# Mutating a minibinder against a lipocalin-family protein

The target is a lipocalin/cytosolic fatty-acid binding domain-containing protein from Pteriomorphia, possibly a single domain of it: MALEEIKEKFVGVWKLDRSENFQEFLQEVGVGLPLRKMASLAKPEMTISIENDNKIKIVMKTGFFTQEDCFHLNEEFLKEMQGTLMKAIASYEDGMIKMTNTPVDPNSKVKQQVIHRERVGDEIILTLHTGNVVCKRYMKKIG

The starting design is a 90-residue minibinder: SLTPEEKKYFEEIYKLLQDEDKSISDTVDDVLEILLDINKKFGRDIEDLVEIALKVLRKAIKEEKDKKKKKRLEKILKKLEEELLKLFGQ

Here is the predicted structure of the unmutated complex.
Amino acid sequence: MALEEIKEKFVGVWKLDRSENFQEFLQEVGVGLPLRKMASLAKPEMTISIENDNKIKIVMKTGFFTQEDCFHLNEEFLKEMQGTLMKAIASYEDGMIKMTNTPVDPNSKVKQQVIHRERVGDEIILTLHTGNVVCKRYMKKIG
Amino acid sequence: SLTPEEKKYFEEIYKLLQDEDKSISDTVDDVLEILLDINKKFGRDIEDLVEIALKVLRKAIKEEKDKKKKKRLEKILKKLEEELLKLFGQ
Repeated sequence: MALEEIKEKFVGVWKLDRSENFQEFLQEVGVGLPLRKMASLAKPEMTISIENDNKIKIVMKTGFFTQEDCFHLNEEFLKEMQGTLMKAIASYEDGMIKMTNTPVDPNSKVKQQVIHRERVGDEIILTLHTGNVVCKRYMKKIG
Repeated sequence: SLTPEEKKYFEEIYKLLQDEDKSISDTVDDVLEILLDINKKFGRDIEDLVEIALKVLRKAIKEEKDKKKKKRLEKILKKLEEELLKLFGQ
């Protein structure tokens, strides 16, 4: 049921179209001014697929790096974010893929990040939460 | 390919990488600022510029014979990659 709905609504190749509050989000996570300017110019691609073992794979790619998350729903996995080892867990609720990323080290200065992915019309809307900042990124299907 | 003017900026990047008195963080910031300057002045896509800079840095590491200098270049590459992951590792 969840995987069937994710296959129908989220699987594909998506390109960043526009963002809201992305500069504020990056400042909140501690990204400096040169990198914040650079981020505003980049247009990453997001590929969502379902693997043979029913894992969901989300690949975020630019011309110079690739970040890949591969996971089962409701099952904790490890990934590196912002140079920090994070524990992540995702669920499918309210028509959204909801992921929470938390530093493994409780003394880390990296904040918890919550990402919701929702299909709305022809777009996937990413809603990013960290601290008191909410950022939206709008992804359009390209394949 | 890069224009002759753009190549002068990458020559400046190469000189920054060789400045052993500069901190790793300051070196990374200065490299990123030069890439932003190229983008602003010539309109070249910022993602392409970052890719070129990473290729230049990886080549410099591969060709460097001095172990101390090579370790420094490797630290610069690691730091640059970590900073870039903050932006795009959603």

## The site

Binder helix 2 lies against a helical patch formed by target P34, L35, K37 and M38. Helix 3 reaches the target loop at T62, G63 and F64, while helix 4 spans both regions, its tail ending near target M60.

All structures and outcomes here come from computer prediction, and none has been checked by experiment.

## Q90→N

Shortening the binder's last side chain leaves the prediction about level. Glutamine rests on target M60, whereas asparagine only brushes it and its surroundings. Q90 stays.

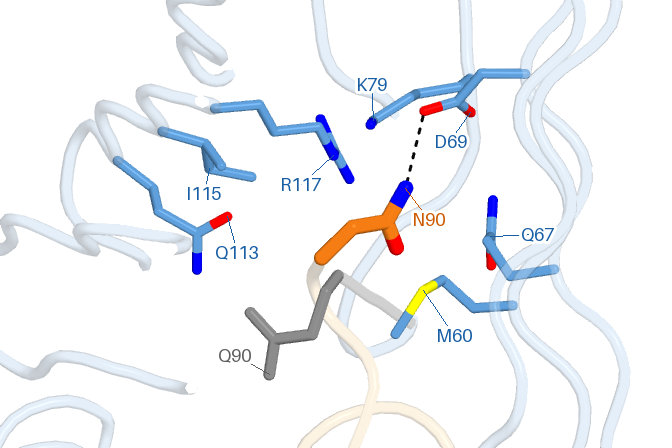
Q90→N near target M60 and I115, with the old side chain gray, the new one orange and target residues blue. The close-ups each come from a single predicted structure, whose polar contacts are dashed; the description keeps to bonds found in a majority of the models.

## L35→R + F88→E

This pair comes out behind. Binder L35 covered target M38, F88 lay against target T62, F64 and F65, and the variant cannot be placed reliably. Putting charges on largely nonpolar surfaces is a plausible cause.

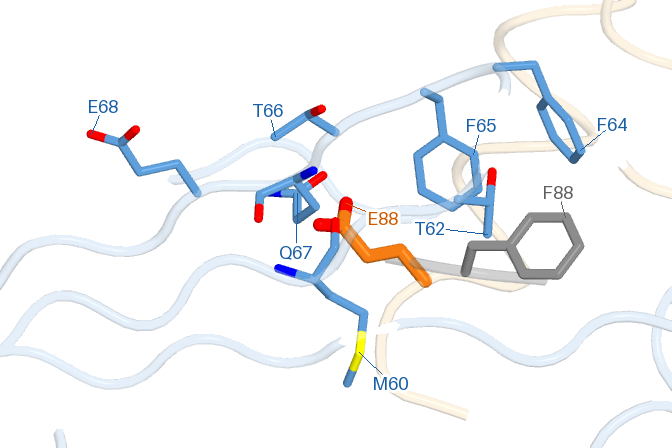
F88→E overlaid on the earlier design's pose, near target T62, F64 and F65.

## L35→W + E82→L + Q90→L

The result is roughly a tie, and nothing is kept. Tryptophan holds the contact with target M38, L82 grazes target Q82 and G83, and L90 trades target M60 for F25 and L128. Binder V50 loses target M38, perhaps offsetting any gain.

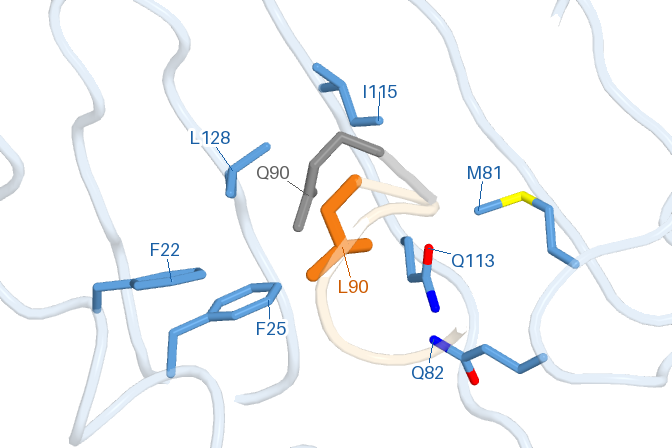
Q90→L near target F25 and L128.

## L35→Y + E51→D + L84→H

These mutations fall far behind, with no dependable binding position. The leucines lay against target M38 and F64, so more polar rings may fit poorly, though the shorter acid near target G63 could also contribute.

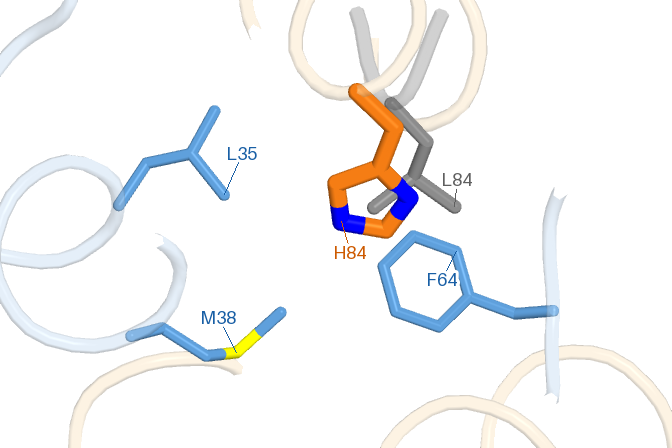
L84→H beside target M38 and F64.

## L36→R + E83→K

The prediction puts this variant behind and leaves its placement uncertain. Binder L36 touched target P34, K37 and M38, and E83 touched target L35. Added positive charge may be unwelcome near the target lysine.

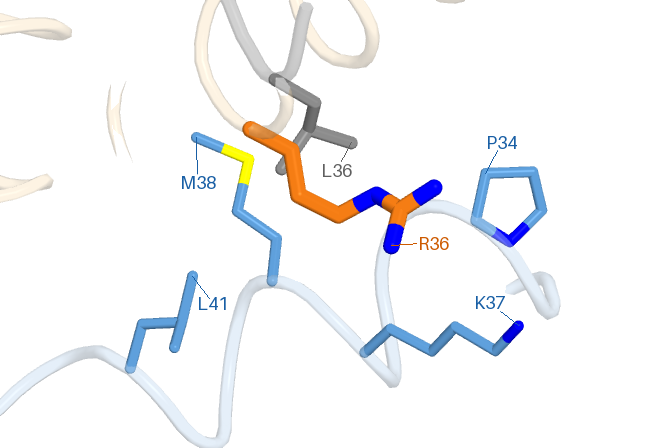
L36→R near target P34, K37 and M38.

## N39→L + E47→Q + E83→K + L84→F

This set lands far behind, without a trustworthy pose. Binder E47 had hydrogen-bonded to the backbone of target K43 and G63, which a neutral amide may do less well. The other mutations alter residues facing target L41, L35 and F64, so the blame cannot be assigned.

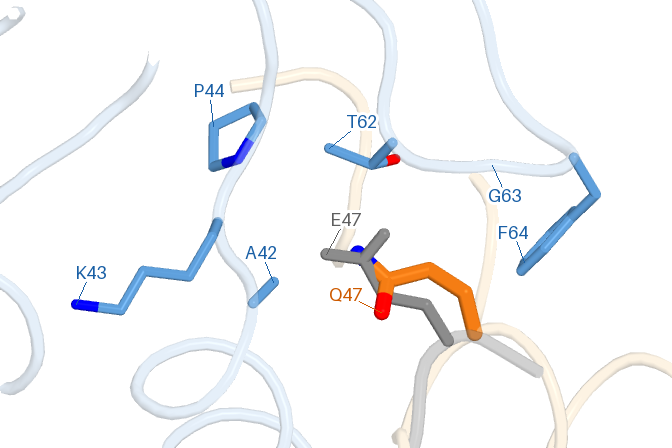
E47→Q beside target K43 and G63.

## D29→E + V50→T + E83→Q

Little changes in the prediction, so the starting design stands. The longer E29 reaches target P34, while T50 and Q83 preserve their predecessors' contacts. Binder L35 slips off target M38.

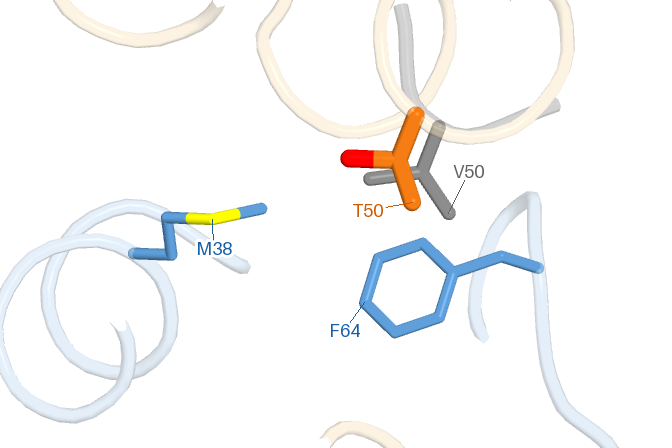
V50→T with target M38 and F64.

## L32→M + L36→F + V50→F + L87→Y

The variant comes out far behind, and its docking is unresolved. The original residues all touched the target's helical face, around L35 and M38. Several bulkier side chains at once may overcrowd it.

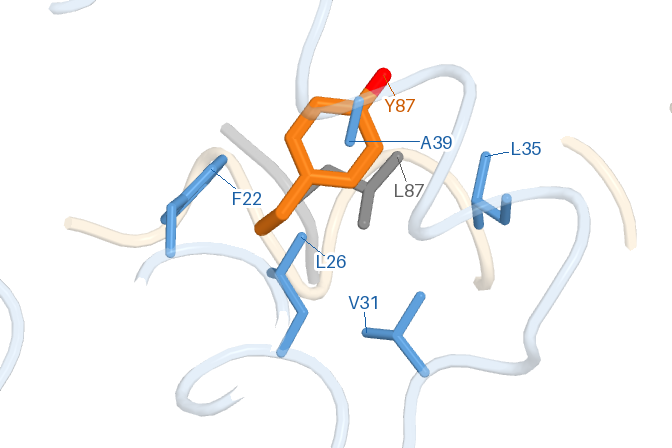
L87→Y near target L26, L35 and A39.

## L85→M + L87→R + F88→H

This combination finishes about even and is set aside. M85 and H88 retain the contacts around target F65, while R87 shifts from target L26 and L35 toward M38 and F64. Arginine's long stem and histidine's ring may supply enough packing despite their polarity.

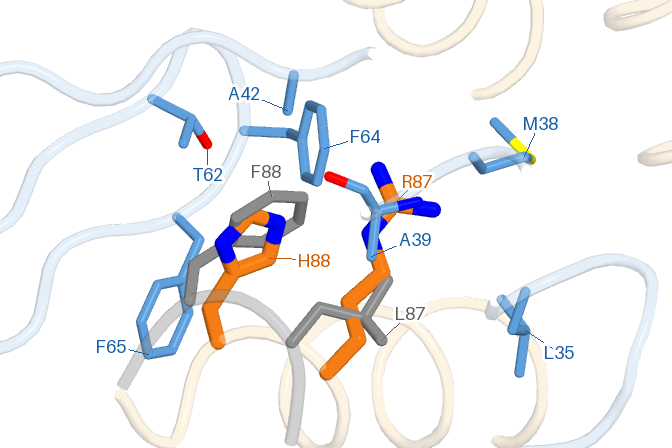
L87→R + F88→H near target M38, F64 and F65.

## N39→G

This single mutation drops behind, leaving no reliable pose. Asparagine only skimmed target L41, so contacts explain little. Flexible glycine may instead destabilize binder helix 2.

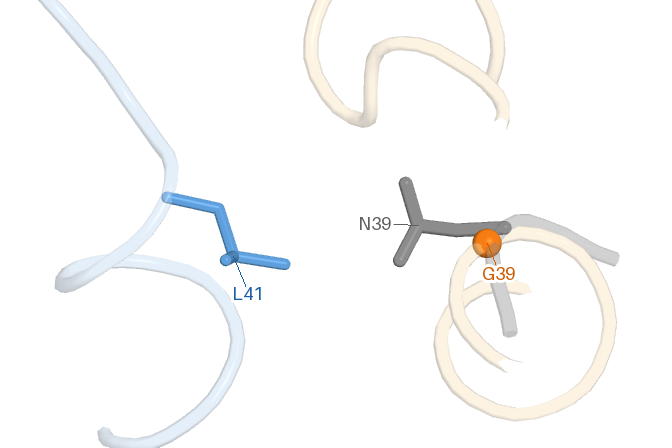
N39→G beside target L41.

## K86→H + Q90→S

This pair comes out ahead and becomes the best design so far. On helix 4, lysine touched only target V31, whereas histidine also meets L26, L35 and Q82. S90 makes only glancing contacts, and binder E33 gains a salt bridge to target K37. The ring may fill its niche better, but its effect is not separated from serine's.

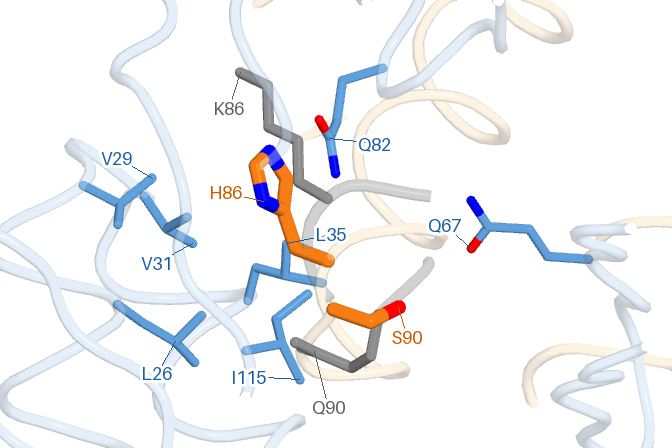
K86→H + Q90→S near target L26, V31, Q67 and Q82.

## D29→M + E33→I + N39→F + E82→Q

Against the updated design, these mutations fall far behind, with no credible placement. Binder D29 and E33 both touched target P34, and isoleucine cannot reproduce the salt bridge to target K37. Other variants lose that bridge without falling behind, so a greasier helix 2 or the combined loss of acids may matter more.

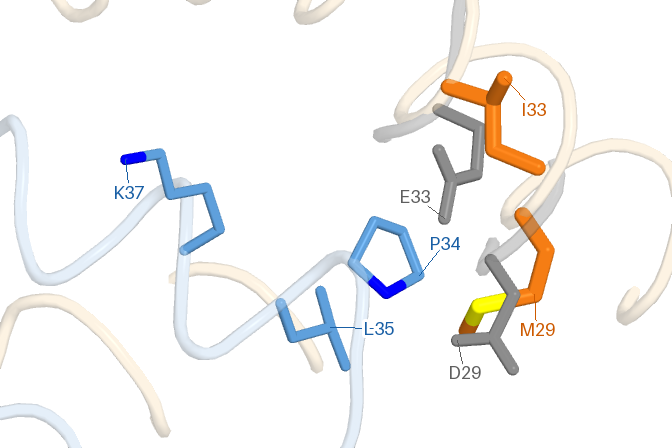
D29→M + E33→I near target P34 and K37.

## D29→N + L54→E

The variant trails the best design so far. On helix 3, L54 leaned on target F64 and F65, but glutamate finds no steady partner, probably because its charge suits those rings poorly. N29 also loosens from target P34, and binder E33 loses its salt bridge.

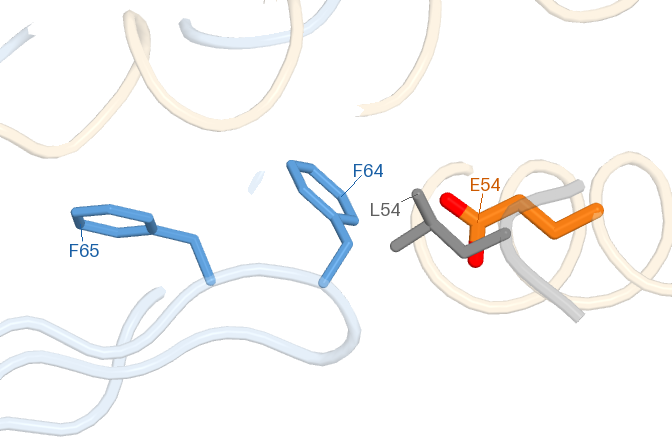
L54→E beside target F64 and F65.

## F88→L

This single mutation moves ahead and is kept. Near the end of helix 4, leucine retains target M60, K61, T62 and Q67, while giving up P44, F65 and T66. Its backbone still hydrogen-bonds to target R137, and binder G89 now does too. A smaller side chain may let the tail settle better.

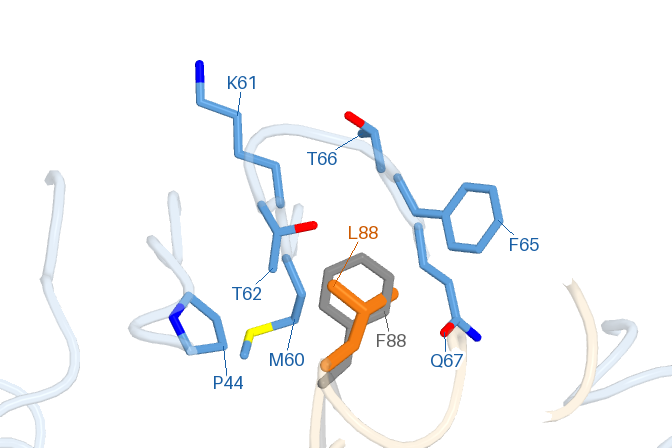
F88→L among target M60, K61, T62 and Q67.

## L36→P + V50→I

The prediction is essentially unchanged, and neither mutation is carried forward. Proline keeps target M38 but loses P34 and K37, while I50 stays on target F64. Proline usually disrupts helices, and the contacts do not explain why it is tolerated.

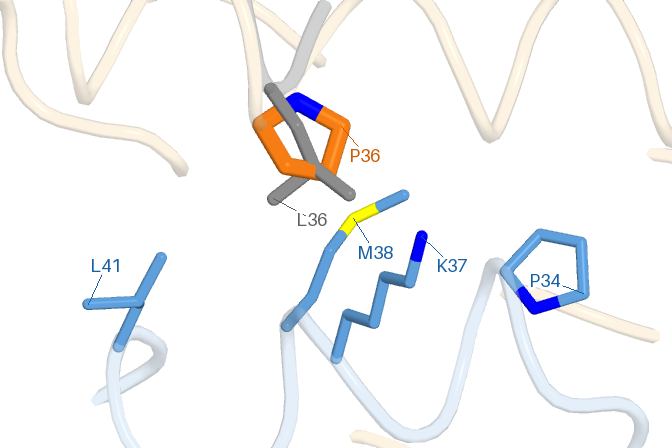
L36→P near target P34, K37 and M38.

## L36→V + N39→V + V50→I + G89→D

This set comes out behind. D89 adds contact with target F25 and a hydrogen bond to target Q82, but V36 no longer reaches target P34 and binder L88 loses its backbone bond to target R137. Replacing glycine may shift the tail unfavorably.

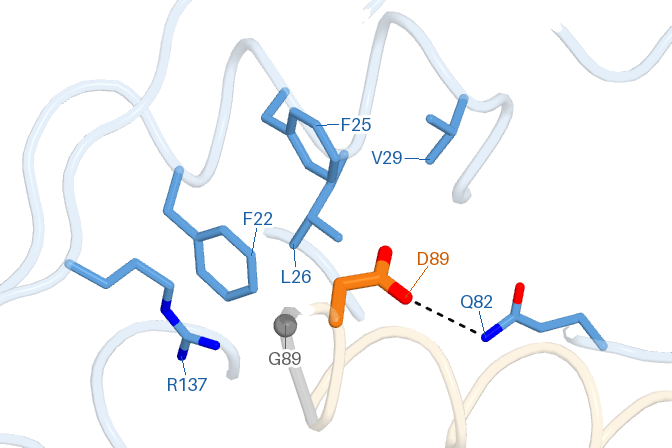
G89→D near target F25, Q82 and R137.

## N39→H + E51→A + E82→D + L85→E

The prediction puts this set ahead, and all of it is kept. Like leucine, E85 lies against target F65 and Q82, but it also hydrogen-bonds to target Q67 and to Q82's side chain and backbone. H39 and D82 firm up light contacts with target L41 and Q82 respectively, while A51 remains peripheral. The new bonds plausibly help, though no mutation is tested alone.

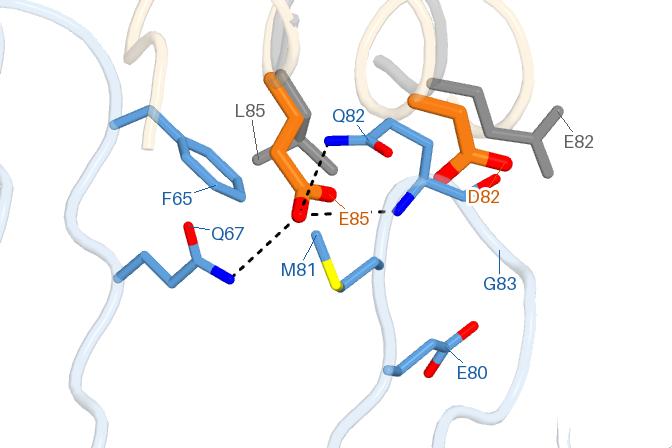
E82→D + L85→E near target F65, Q67 and Q82.

## D29→E + L32→F + V50→T

This variant edges out no contact-rich rival by adding much at the mutated sites, yet it comes out ahead and is kept. E29 stays on target P34, T50 stays on target F64, and F32 keeps target L35 and M38 while releasing P34. Elsewhere, binder L54 regains target F64 and E83 regains target L35, but E33 loses its salt bridge and binder K40 nears the like-charged target K37. These mixed changes give no clear explanation.

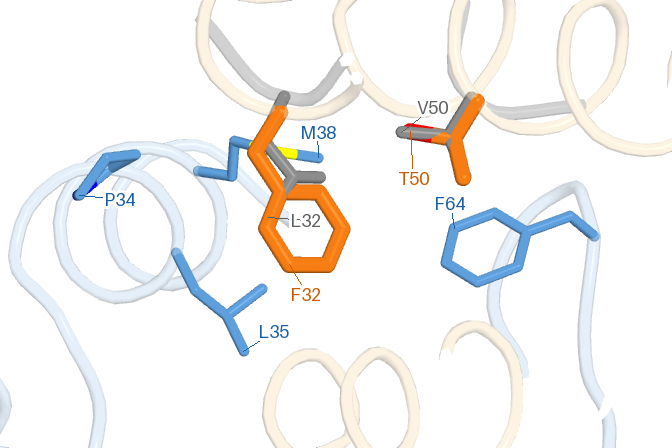
L32→F + V50→T near target L35, M38 and F64.

## The final design

The best design overall comes out far ahead of the start, with a confidently predicted interface: SLTPEEKKYFEEIYKLLQDEDKSISDTVEDVFEILLDIHKKFGRDIEDLTAIALKVLRKAIKEEKDKKKKKRLEKILKKLEDELEHLLGS

It carries D29→E + L32→F + N39→H + V50→T + E51→A + E82→D + L85→E + K86→H + F88→L + Q90→S.

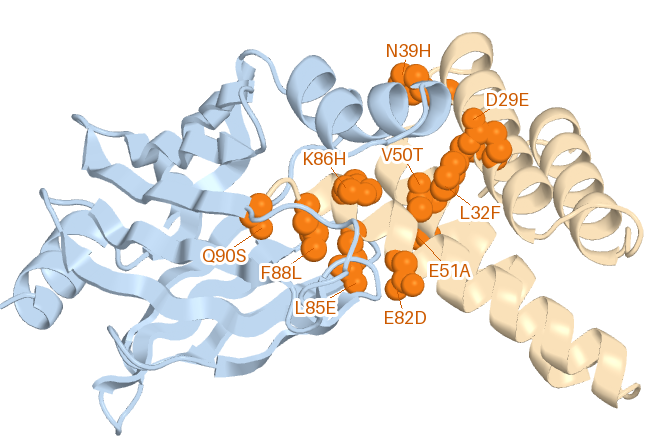
The final complex, with the target pale blue, the binder pale orange and side chains that differ from the start as orange spheres.

## What this target wants

The predictions favor a largely nonpolar center. Binder F32, L36, I46 and L87 cover the target helix around M38, while L54, L84 and the small T50 meet target F64. At binder position 88, leucine is preferred to phenylalanine, the only gain traced to a single mutation.

Around that center, they favor polar groups with partners: binder E47 at the target's loop backbone, E85 at target Q82, and the backbone of L88 and G89 at target R137. Histidines fit at binder 39, beside target L41, and at 86, beside target L26 and V31.

The predictions argue against glycine at binder 39. More tentatively, since these mutations came in groups, they disfavor charges at binder 35, 36, 54 or 88, replacing E47, swapping helix 2's acids for nonpolar residues, and enlarging several central side chains at once.